# Fitting a nanobody to a Tox-MPTase4 domain

A surface that mixes acidic and basic side chains with small nonpolar patches poses a chemical problem: a binder must cover the greasy parts without leaving the charges unsatisfied. This site, formed by helices and loops of a Tox-MPTase4 domain-containing protein from Enterobacterales, was such a surface. All structures and outcomes here were computed predictions, untested by experiment.

Target sequence: MGIYGETAVAVASNFIYGQSPQECWEHEITHFTSSKESRRKGCPKSAFLGLCQDGYVKDVPKGNYLPPDSPNKKYAIAAAERLLSEPTRKYSKSDLWKKATEHFDEAAKNQNGQMDVVLALKDAGLLQKPD

Starting nanobody: QLQLVESGGGLVQPGGSLRLSCAASGFGSKISAMAWVRQPHGKGLEYIATIIADGSYTWYSDSVKGRFTISRDNAKNTLYLQMNSLKPEDTAMYYCAKTRYLRGGQFEIEYKGQGTQVTVSS

A model of the two together, with the target as the first chain:
């Protein structure tokens, strides 16, 4: 589990109702890396917040956590839906990324931590289908 | 004003059962992951069972797996440990703990109660 997967699990696991998931992410990632560039990376953070926004993360309420038009939200949700529909199937990051992006016209060449987040949440039992 | 209060301990014969309760207060509107830990006399703390905030995932140490069941009632802010098929080696002080995710699937104790004694002997 990489630094972005660890951060996602830490935010969801330690979440207290009323906190900002964005601020929690910015706090928790400091436990897993000292690199300022890694701490600022937008793709995995947007993937996590997008999942939270639409109710895919246990213990984090739905909300408006992202600015409009966040493509990483779409990629994360597509990956999460695939994992939830096939709960026993194992995916590599690259295989999951290919499945998550195959129906979009975007030139998303390589995943950049988004699948780390989705896979880590699934493996920790923190991913859920929204009601 | 965070409090964890354990109850339900006592003396029981081998093979018997006990149910421990832990009342949580002062944690706000949502309690996080919780654990039961135990300390045999003169020994260190042992994690025996954990449960995440919504109760959908549990973990048990090999020493209690199949005999103990952790559960929670979030409406009452209460944690439970059902202990069956008790053995003399289960004799210990039992503590309820609020945990925090640290890394690599590991949790640390943030708050621990005063404990309830469980003694298993003939």
């Amino acid at each position: 589990m990489g630094i972005y997967g660890e951060t996602a699990v830490a935010v969801a696991s330690n979440f207290i109702y009323g906190q900002s998931p964005q601020e929690c992410w910015e706090h928790e990632i400091t436990h897993f890396t000292s690199s300022k560039e890694s701490r600022r990376k937008g793709c995995p953070k947007s993937a996590f917040l997008g999942l939270c926004q639409d109710g895919y993360v246990k213990d984090v309420p739905k909300g408006n956590y992202l600015p409009p038009d966040s493509p990483n939200k779409k990629y994360a949700i597509a990956a999460a839906e695939r994992l939830l529909s096939e709960p026993t199937r194992k995916y590599s990051k690259s295989d999951l990324w290919k499945k998550a992006t195959e129906h979009f016209d975007e030139a998303a060449k390589n995943q950049n931590g988004q699948m780390d987040v989705v896979l880590a949440l699934k493996d920790a039992g923190l991913l859920q289908k929204p009601d | 004003q965070l409090q964890l209060v354990e109850s339900g301990g006592g003396l029981v014969q081998p093979g018997g059962s006990l149910r421990l309760s832990c009342a949580a207060s002062g944690f706000g509107s949502k309690i996080s992951a919780m654990a039961w830990v135990r300390q045999p006399h003169g020994k260190g703390l042992e994690y025996i069972a954990t449960i995440i905030a919504d109760g959908s995932y549990t973990w048990y140490s090999d020493s209690v797996k199949g005999r103990f069941t952790i559960s929670r009632d979030n409406a009452k802010n209460t944690l439970y440990l059902q202990m069956n098929s008790l053995k003399p080696e289960d004799t210990a002080m039992y503590y309820c703990a609020k945990t925090r995710y640290l890394r690599g699937g590991q949790f640390e104790i943030e708050y621990k109660g005063q404990g309830t004694q469980v003694t298993v002997s003939s």

Numbering is sequential along each chain and follows no antibody scheme. Every change was made in the nanobody, and each design was built on, and compared with, the current lead, meaning the best design so far.

## 1. Arg103→Gln

Arg103 hydrogen-bonded to the backbone of target His31 and lay against target Phe32. With glutamine, predicted binding was reduced, and the starting design remained the current lead. The variant could not be placed reliably; perhaps the shorter, neutral side chain could not serve both contacts.

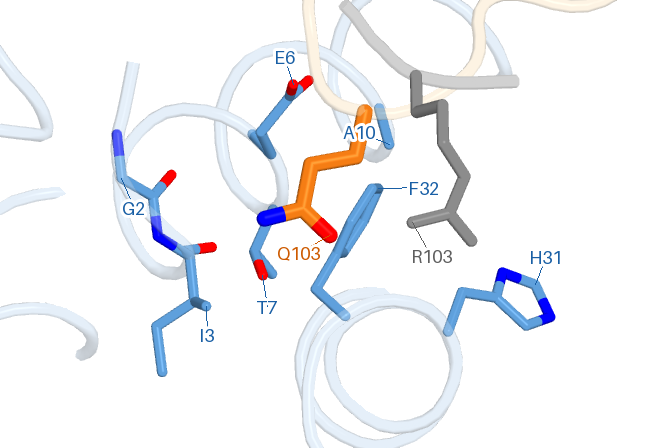
Arg103→Gln overlaid on the earlier pose near target His31 and Phe32, with the old side chain gray, the new one orange and target residues blue. The close-ups each come from a single predicted structure, whose polar contacts are dashed; a bond that most other predictions lack is treated as absent in the text.

## 2. Tyr57→Thr

Tyr57 had no consistent contact with the target. Threonine was expected to enhance affinity, and this design became the current lead. Thr57 hydrogen-bonded to target Lys58, suggesting that a compact polar residue suited this loop better than a large ring.

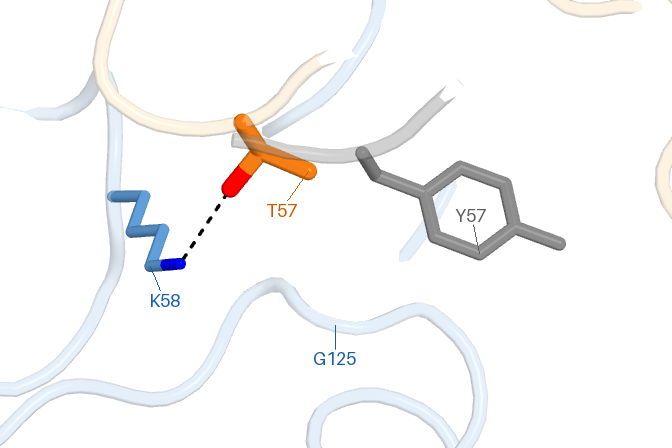
Tyr57→Thr beside target Lys58 and Gly125.

## 3. Lys30→Asn/Ile52→Leu

Lys30 rested on target Ile16 and Tyr17, and Ile52 on target Lys58 and Asp59. Predicted binding was essentially unchanged, so the pair was not kept. Asn30 held only Ile16, while Leu52 added target Leu126. Loss and gain may have cancelled, but their effects could not be separated.

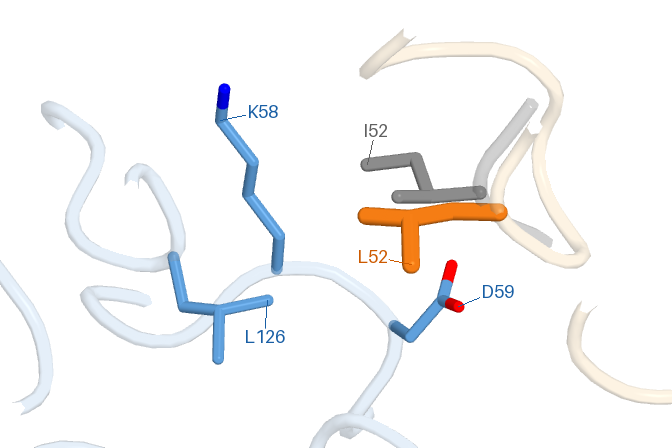
Ile52→Leu with target Lys58, Asp59 and Leu126.

## 4. Phe107→Asn

The ring of Phe107 leaned against target Ser13. Asparagine was predicted to destabilize the complex severely and was discarded. No dependable binding arrangement emerged. That small contact hardly explained so large a loss; the ring may also have supported the nanobody's own binding loop.

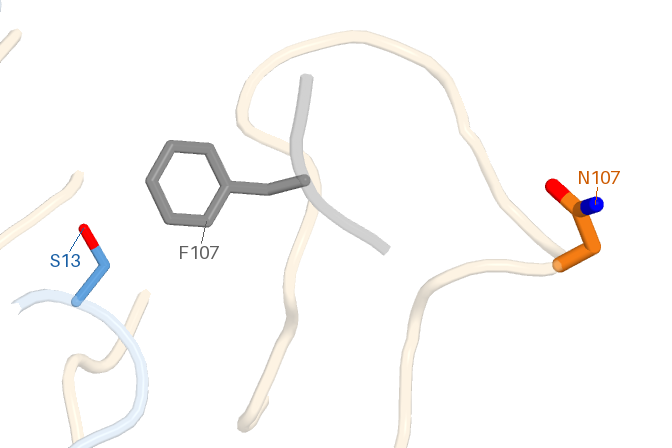
Phe107→Asn overlaid on the earlier pose beside target Ser13.

## 5. Tyr101→Lys

Tyr101 covered Val9, Ala10 and Ser13 on a target helix, hydrogen-bonded to target Glu6 and made a backbone hydrogen bond with target Asn14. Lysine sharply reduced predicted binding and was dropped. The pose became uncertain. Although lysine could in principle pair with Glu6, it probably could not replace a flat ring against the helix.

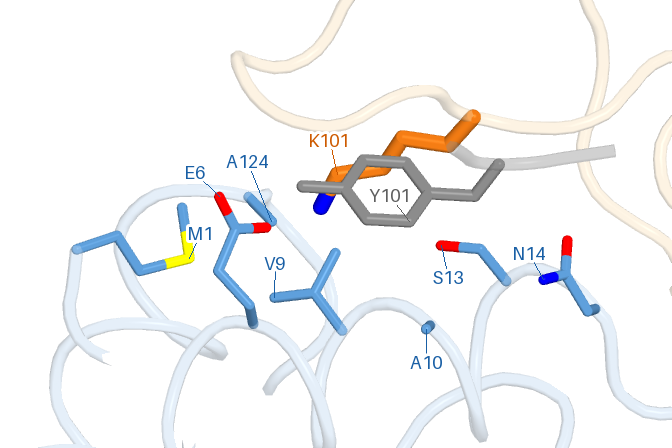
Tyr101→Lys overlaid on the earlier pose near target Glu6, Val9, Ala10 and Ser13.

## 6. Ile52→Phe/Tyr101→Phe

Ile52 sat against target Lys58 and Asp59, while Tyr101 lay along the helix, bonded to target Glu6. Together the phenylalanines were expected to reduce affinity greatly, and neither was retained. With no trustworthy pose, the cause stayed open: the missing hydroxyl at 101, crowding at 52, or both.

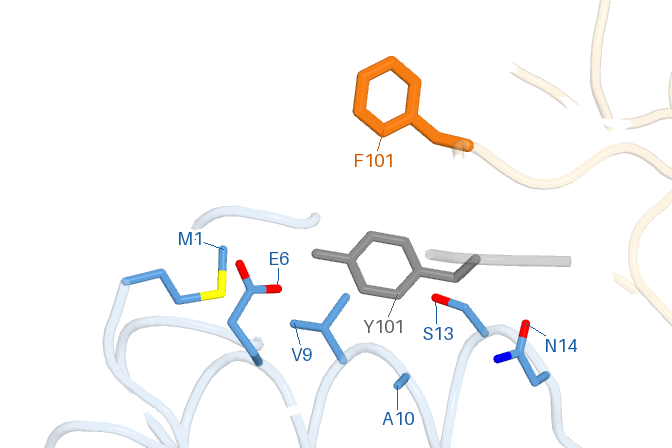
Tyr101→Phe overlaid on the earlier pose near target Glu6, Val9 and Ala10.

## 7. Tyr101→Asn

Here a small amide replaced the tyrosine that reached target Glu6 across Val9, Ala10 and Ser13. Predicted binding was much reduced, and the current lead stood. The nanobody found no well-defined placement. Asparagine can hydrogen-bond, but presumably lacked the necessary reach and surface.

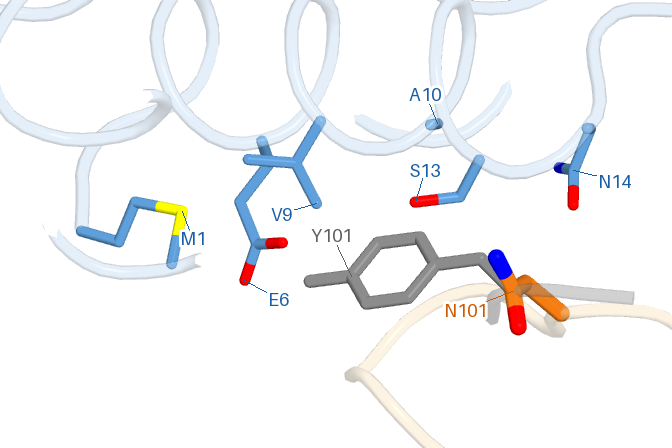
Tyr101→Asn overlaid on the earlier pose near target Glu6, Ser13 and Asn14.

## 8. Asp54→Ser

Asp54 made a backbone hydrogen bond with target Asp59, which left their negative charges close together. Serine was predicted to stabilize the complex and was carried forward. It kept the backbone bond and added a side-chain hydrogen bond to Asp59, probably turning a repulsion into an attraction.

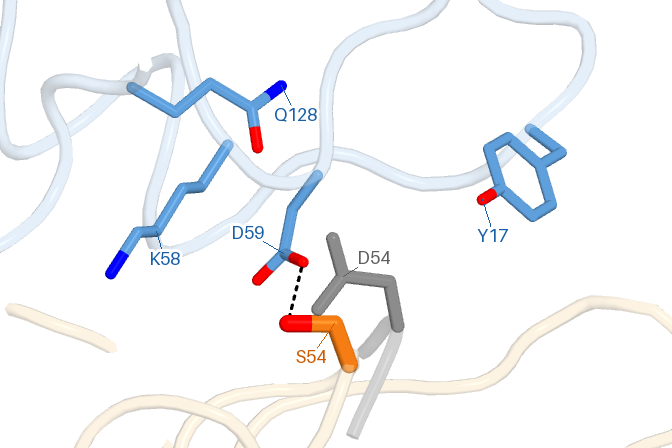
Asp54→Ser with target Lys58 and Asp59.

## 9. Ala53→Gly/Gly104→Pro

Both original residues made backbone hydrogen bonds, Ala53 with target Asp59 and Gly104 with target Glu6. A large reduction in predicted binding ruled this design out. Its pose was unresolved. Proline has no amide hydrogen to donate, and glycine can loosen a loop, so either change could have been responsible.

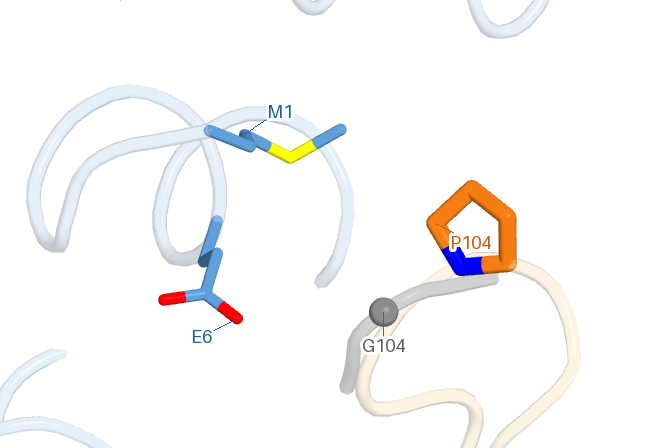
Gly104→Pro near target Met1 and Glu6.

## 10. Lys30→Ser

In the current lead, Lys30 lay against target Ile16. Serine was expected to reduce affinity, so lysine stayed. Ser30 only grazed Ile16, suggesting that lysine's hydrocarbon stem had supplied useful packing.

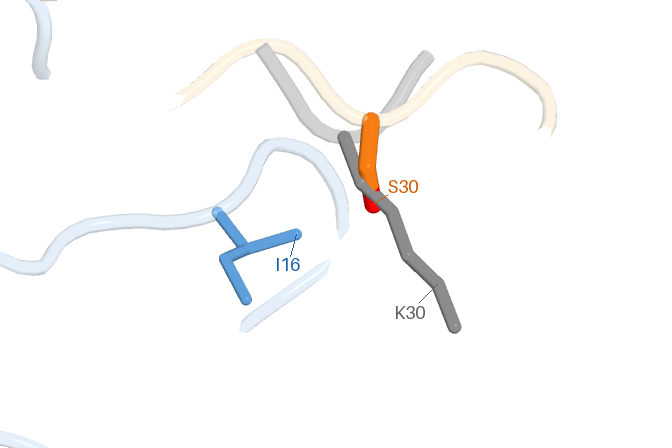
Lys30→Ser beside target Ile16.

## 11. Tyr101→Ser

This change kept a hydroxyl but removed the ring with which Tyr101 covered the target helix and reached Glu6. The complex was predicted to be strongly destabilized, and tyrosine remained. No reliable pose was found. As with lysine and asparagine, a polar group without the ring appeared insufficient.

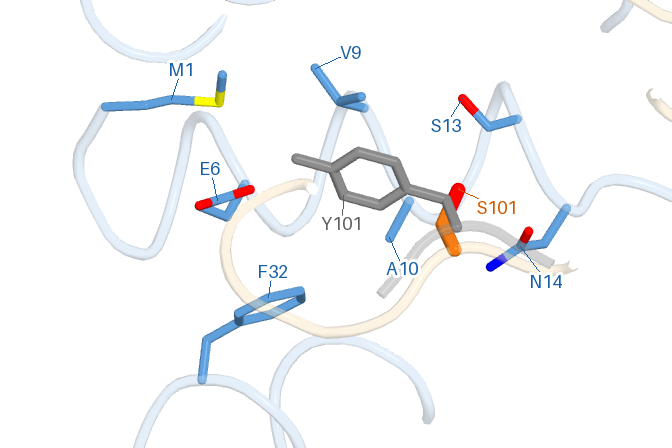
Tyr101→Ser overlaid on the earlier pose near target Glu6, Val9, Ala10 and Ser13.

## 12. Ala33→Leu

Ala33 made only glancing contact with target Ser13. With leucine, predicted binding was greatly improved, and this design became the current lead.

Leu33 itself merely brushed target Ser13 and Asn14. Elsewhere, however, nanobody Trp59 gained a hydrogen bond to the backbone of target Ala124 and settled against target Leu126, while nanobody Phe107 left Ser13. The extra bulk may have reseated the nanobody, and the contact between Phe107 and Ser13 seemed dispensable in this arrangement.

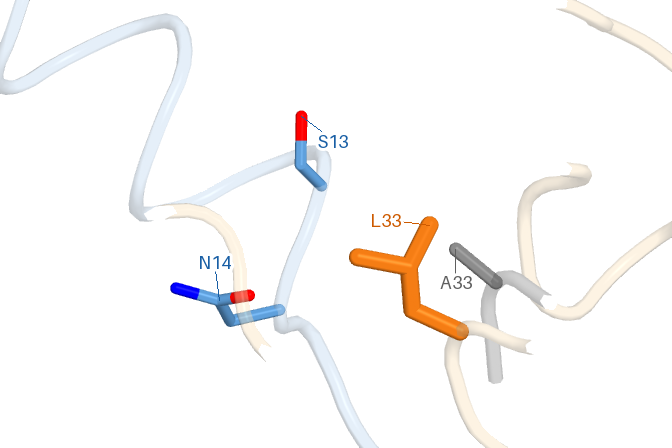
Ala33→Leu near target Ser13 and Asn14.

## 13. Ala53→Leu/Arg100→His

Ala53 had its backbone bond with target Asp59, while Arg100 formed a salt bridge with target Glu28 and a hydrogen bond to target His31. The pair was predicted to destabilize the complex and was set aside.

Leu53 kept its bond and added packing against Asp59. His100 instead bonded to and lay against target Asn14, and nanobody Lys30 lost target Ile16. Losing the salt bridge was a plausible cause, although neither change was isolated.

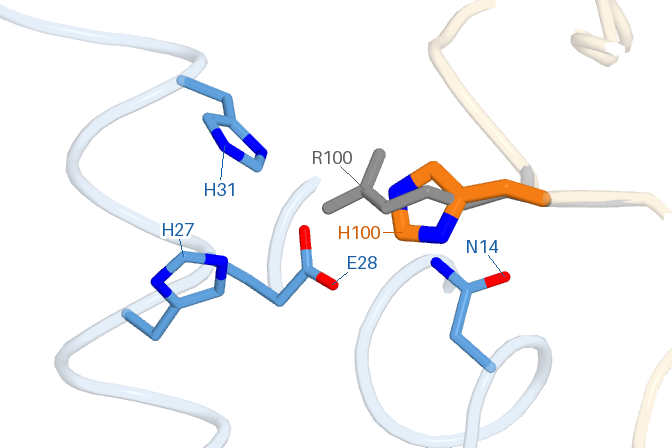
Arg100→His among target Asn14, Glu28 and His31.

## 14. Ile52→Leu

By now Ile52 nestled against target Lys58, Asp59 and Leu126. Leucine alone reduced predicted binding and was not adopted. It traded Lys58 for target Ser13, and nanobody Arg100 lost its bond to target His31. Isoleucine's branching apparently fitted better here; the earlier neutral result had involved a different lead and an accompanying change.

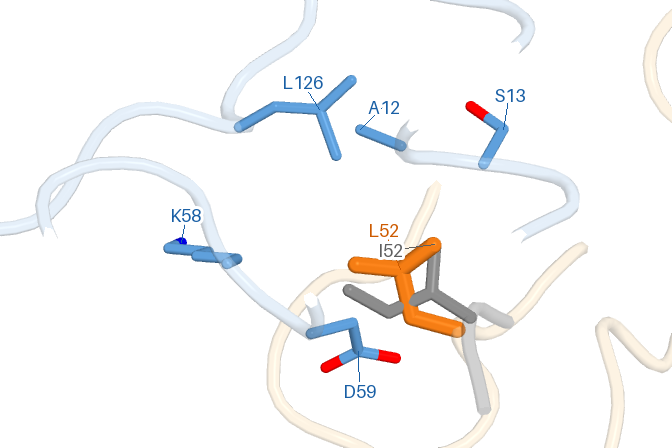
Ile52→Leu with target Ser13, Lys58, Asp59 and Leu126.

## 15. Leu102→Val/Gly105→Phe

Leu102 skimmed target Phe32, and Gly105 had no persistent target partner. The combination was expected to enhance affinity, and both changes entered the current lead. Val102 still only skimmed Phe32, whereas Phe105 rested on target Ala124. That new nonpolar contact may have helped, but the credit belonged to the pair.

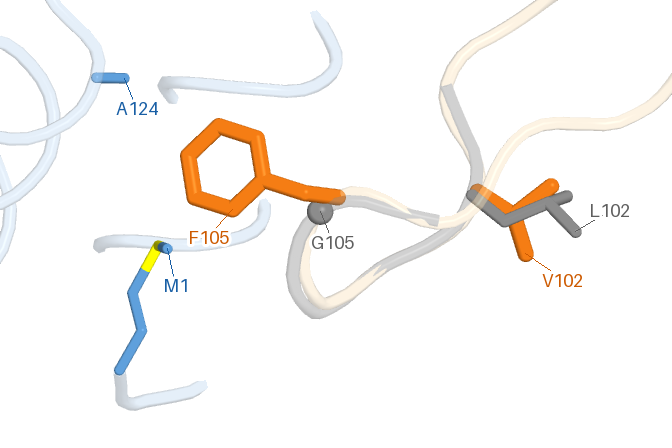
Leu102→Val/Gly105→Phe with target Met1 and Ala124.

## 16. Lys30→Arg/Ser32→Ala

Lys30 pressed against target Ile16, which Ser32 touched lightly. Predicted binding stayed about the same, as did the current lead. Arg30 made only slight contact with Ile16, and Ala32 brushed target Asn14, Phe15 and Ile16. These diffuse contacts seemed to offer no net advantage.

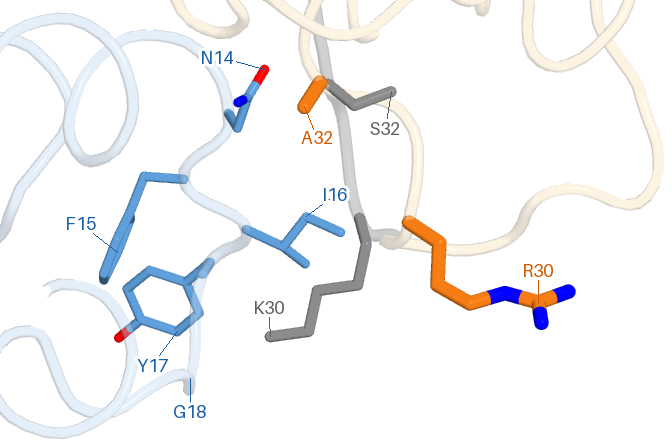
Lys30→Arg/Ser32→Ala near target Asn14, Phe15 and Ile16.

## 17. Ala53→Ser

Ala53 engaged target Asp59 through a backbone hydrogen bond. Serine was expected to leave affinity about unchanged and was not kept. The bond persisted, and the added hydroxyl apparently found no target partner.

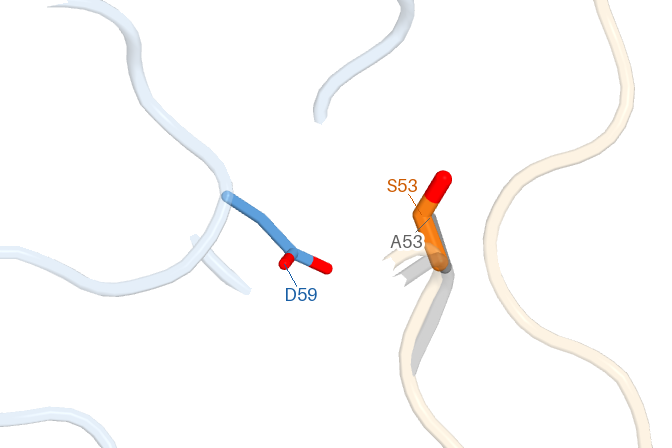
Ala53→Ser beside target Asp59.

## 18. Ala53→Lys

This change put a positive side chain where Ala53 made its backbone bond with target Asp59. The predicted stability of the complex hardly moved, and alanine stayed. Lys53 kept the bond and lay against Asp59 without forming a salt bridge, suggesting that the backbone mattered most here.

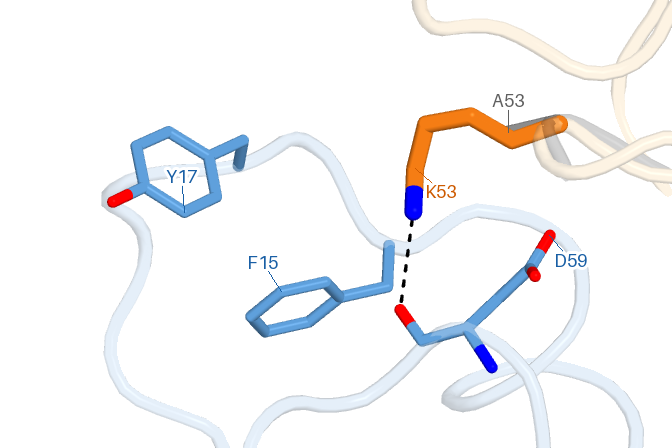
Ala53→Lys with target Phe15, Tyr17 and Asp59.

## The resulting nanobody and what the target favors

The best overall was design 15, carrying Ala33→Leu/Asp54→Ser/Tyr57→Thr/Leu102→Val/Gly105→Phe. Its predicted binding was greatly improved over the start, and its interface was modelled with confidence.

Final sequence: QLQLVESGGGLVQPGGSLRLSCAASGFGSKISLMAWVRQPHGKGLEYIATIIASGSTTWYSDSVKGRFTISRDNAKNTLYLQMNSLKPEDTAMYYCAKTRYVRGFQFEIEYKGQGTQVTVSS

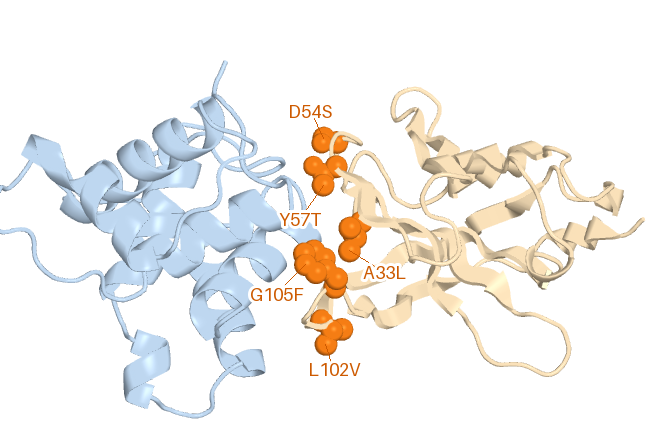
The final complex, with the target pale blue, the nanobody pale orange and side chains differing from the start as orange spheres.

Against the target's helices, the predictions favored nanobody Tyr101, whose ring covered Val9, Ala10 and Ser13 while its hydroxyl reached Glu6. Around it they favored Arg103 against target His31 and Phe32 and, on evidence from paired changes only, Arg100 opposite target Glu28 and Gly104 bonded to target Glu6.

Against the target's loops, they favored small hydroxyl residues at nanobody positions 54 and 57 for target Asp59 and Lys58, isoleucine at 52, and a side chain at 30 long enough to lie on target Ile16. Nonpolar bulk was favored at 33, which brought nanobody Trp59 into contact, as was Phe105 together with Val102. Position 53 tolerated serine or lysine without gain.

The predictions argued against placing a negative charge beside target Asp59, shortening nanobody Lys30 to serine or Arg103 to glutamine, and above all replacing the rings at 101 or 107 with nonaromatic polar side chains.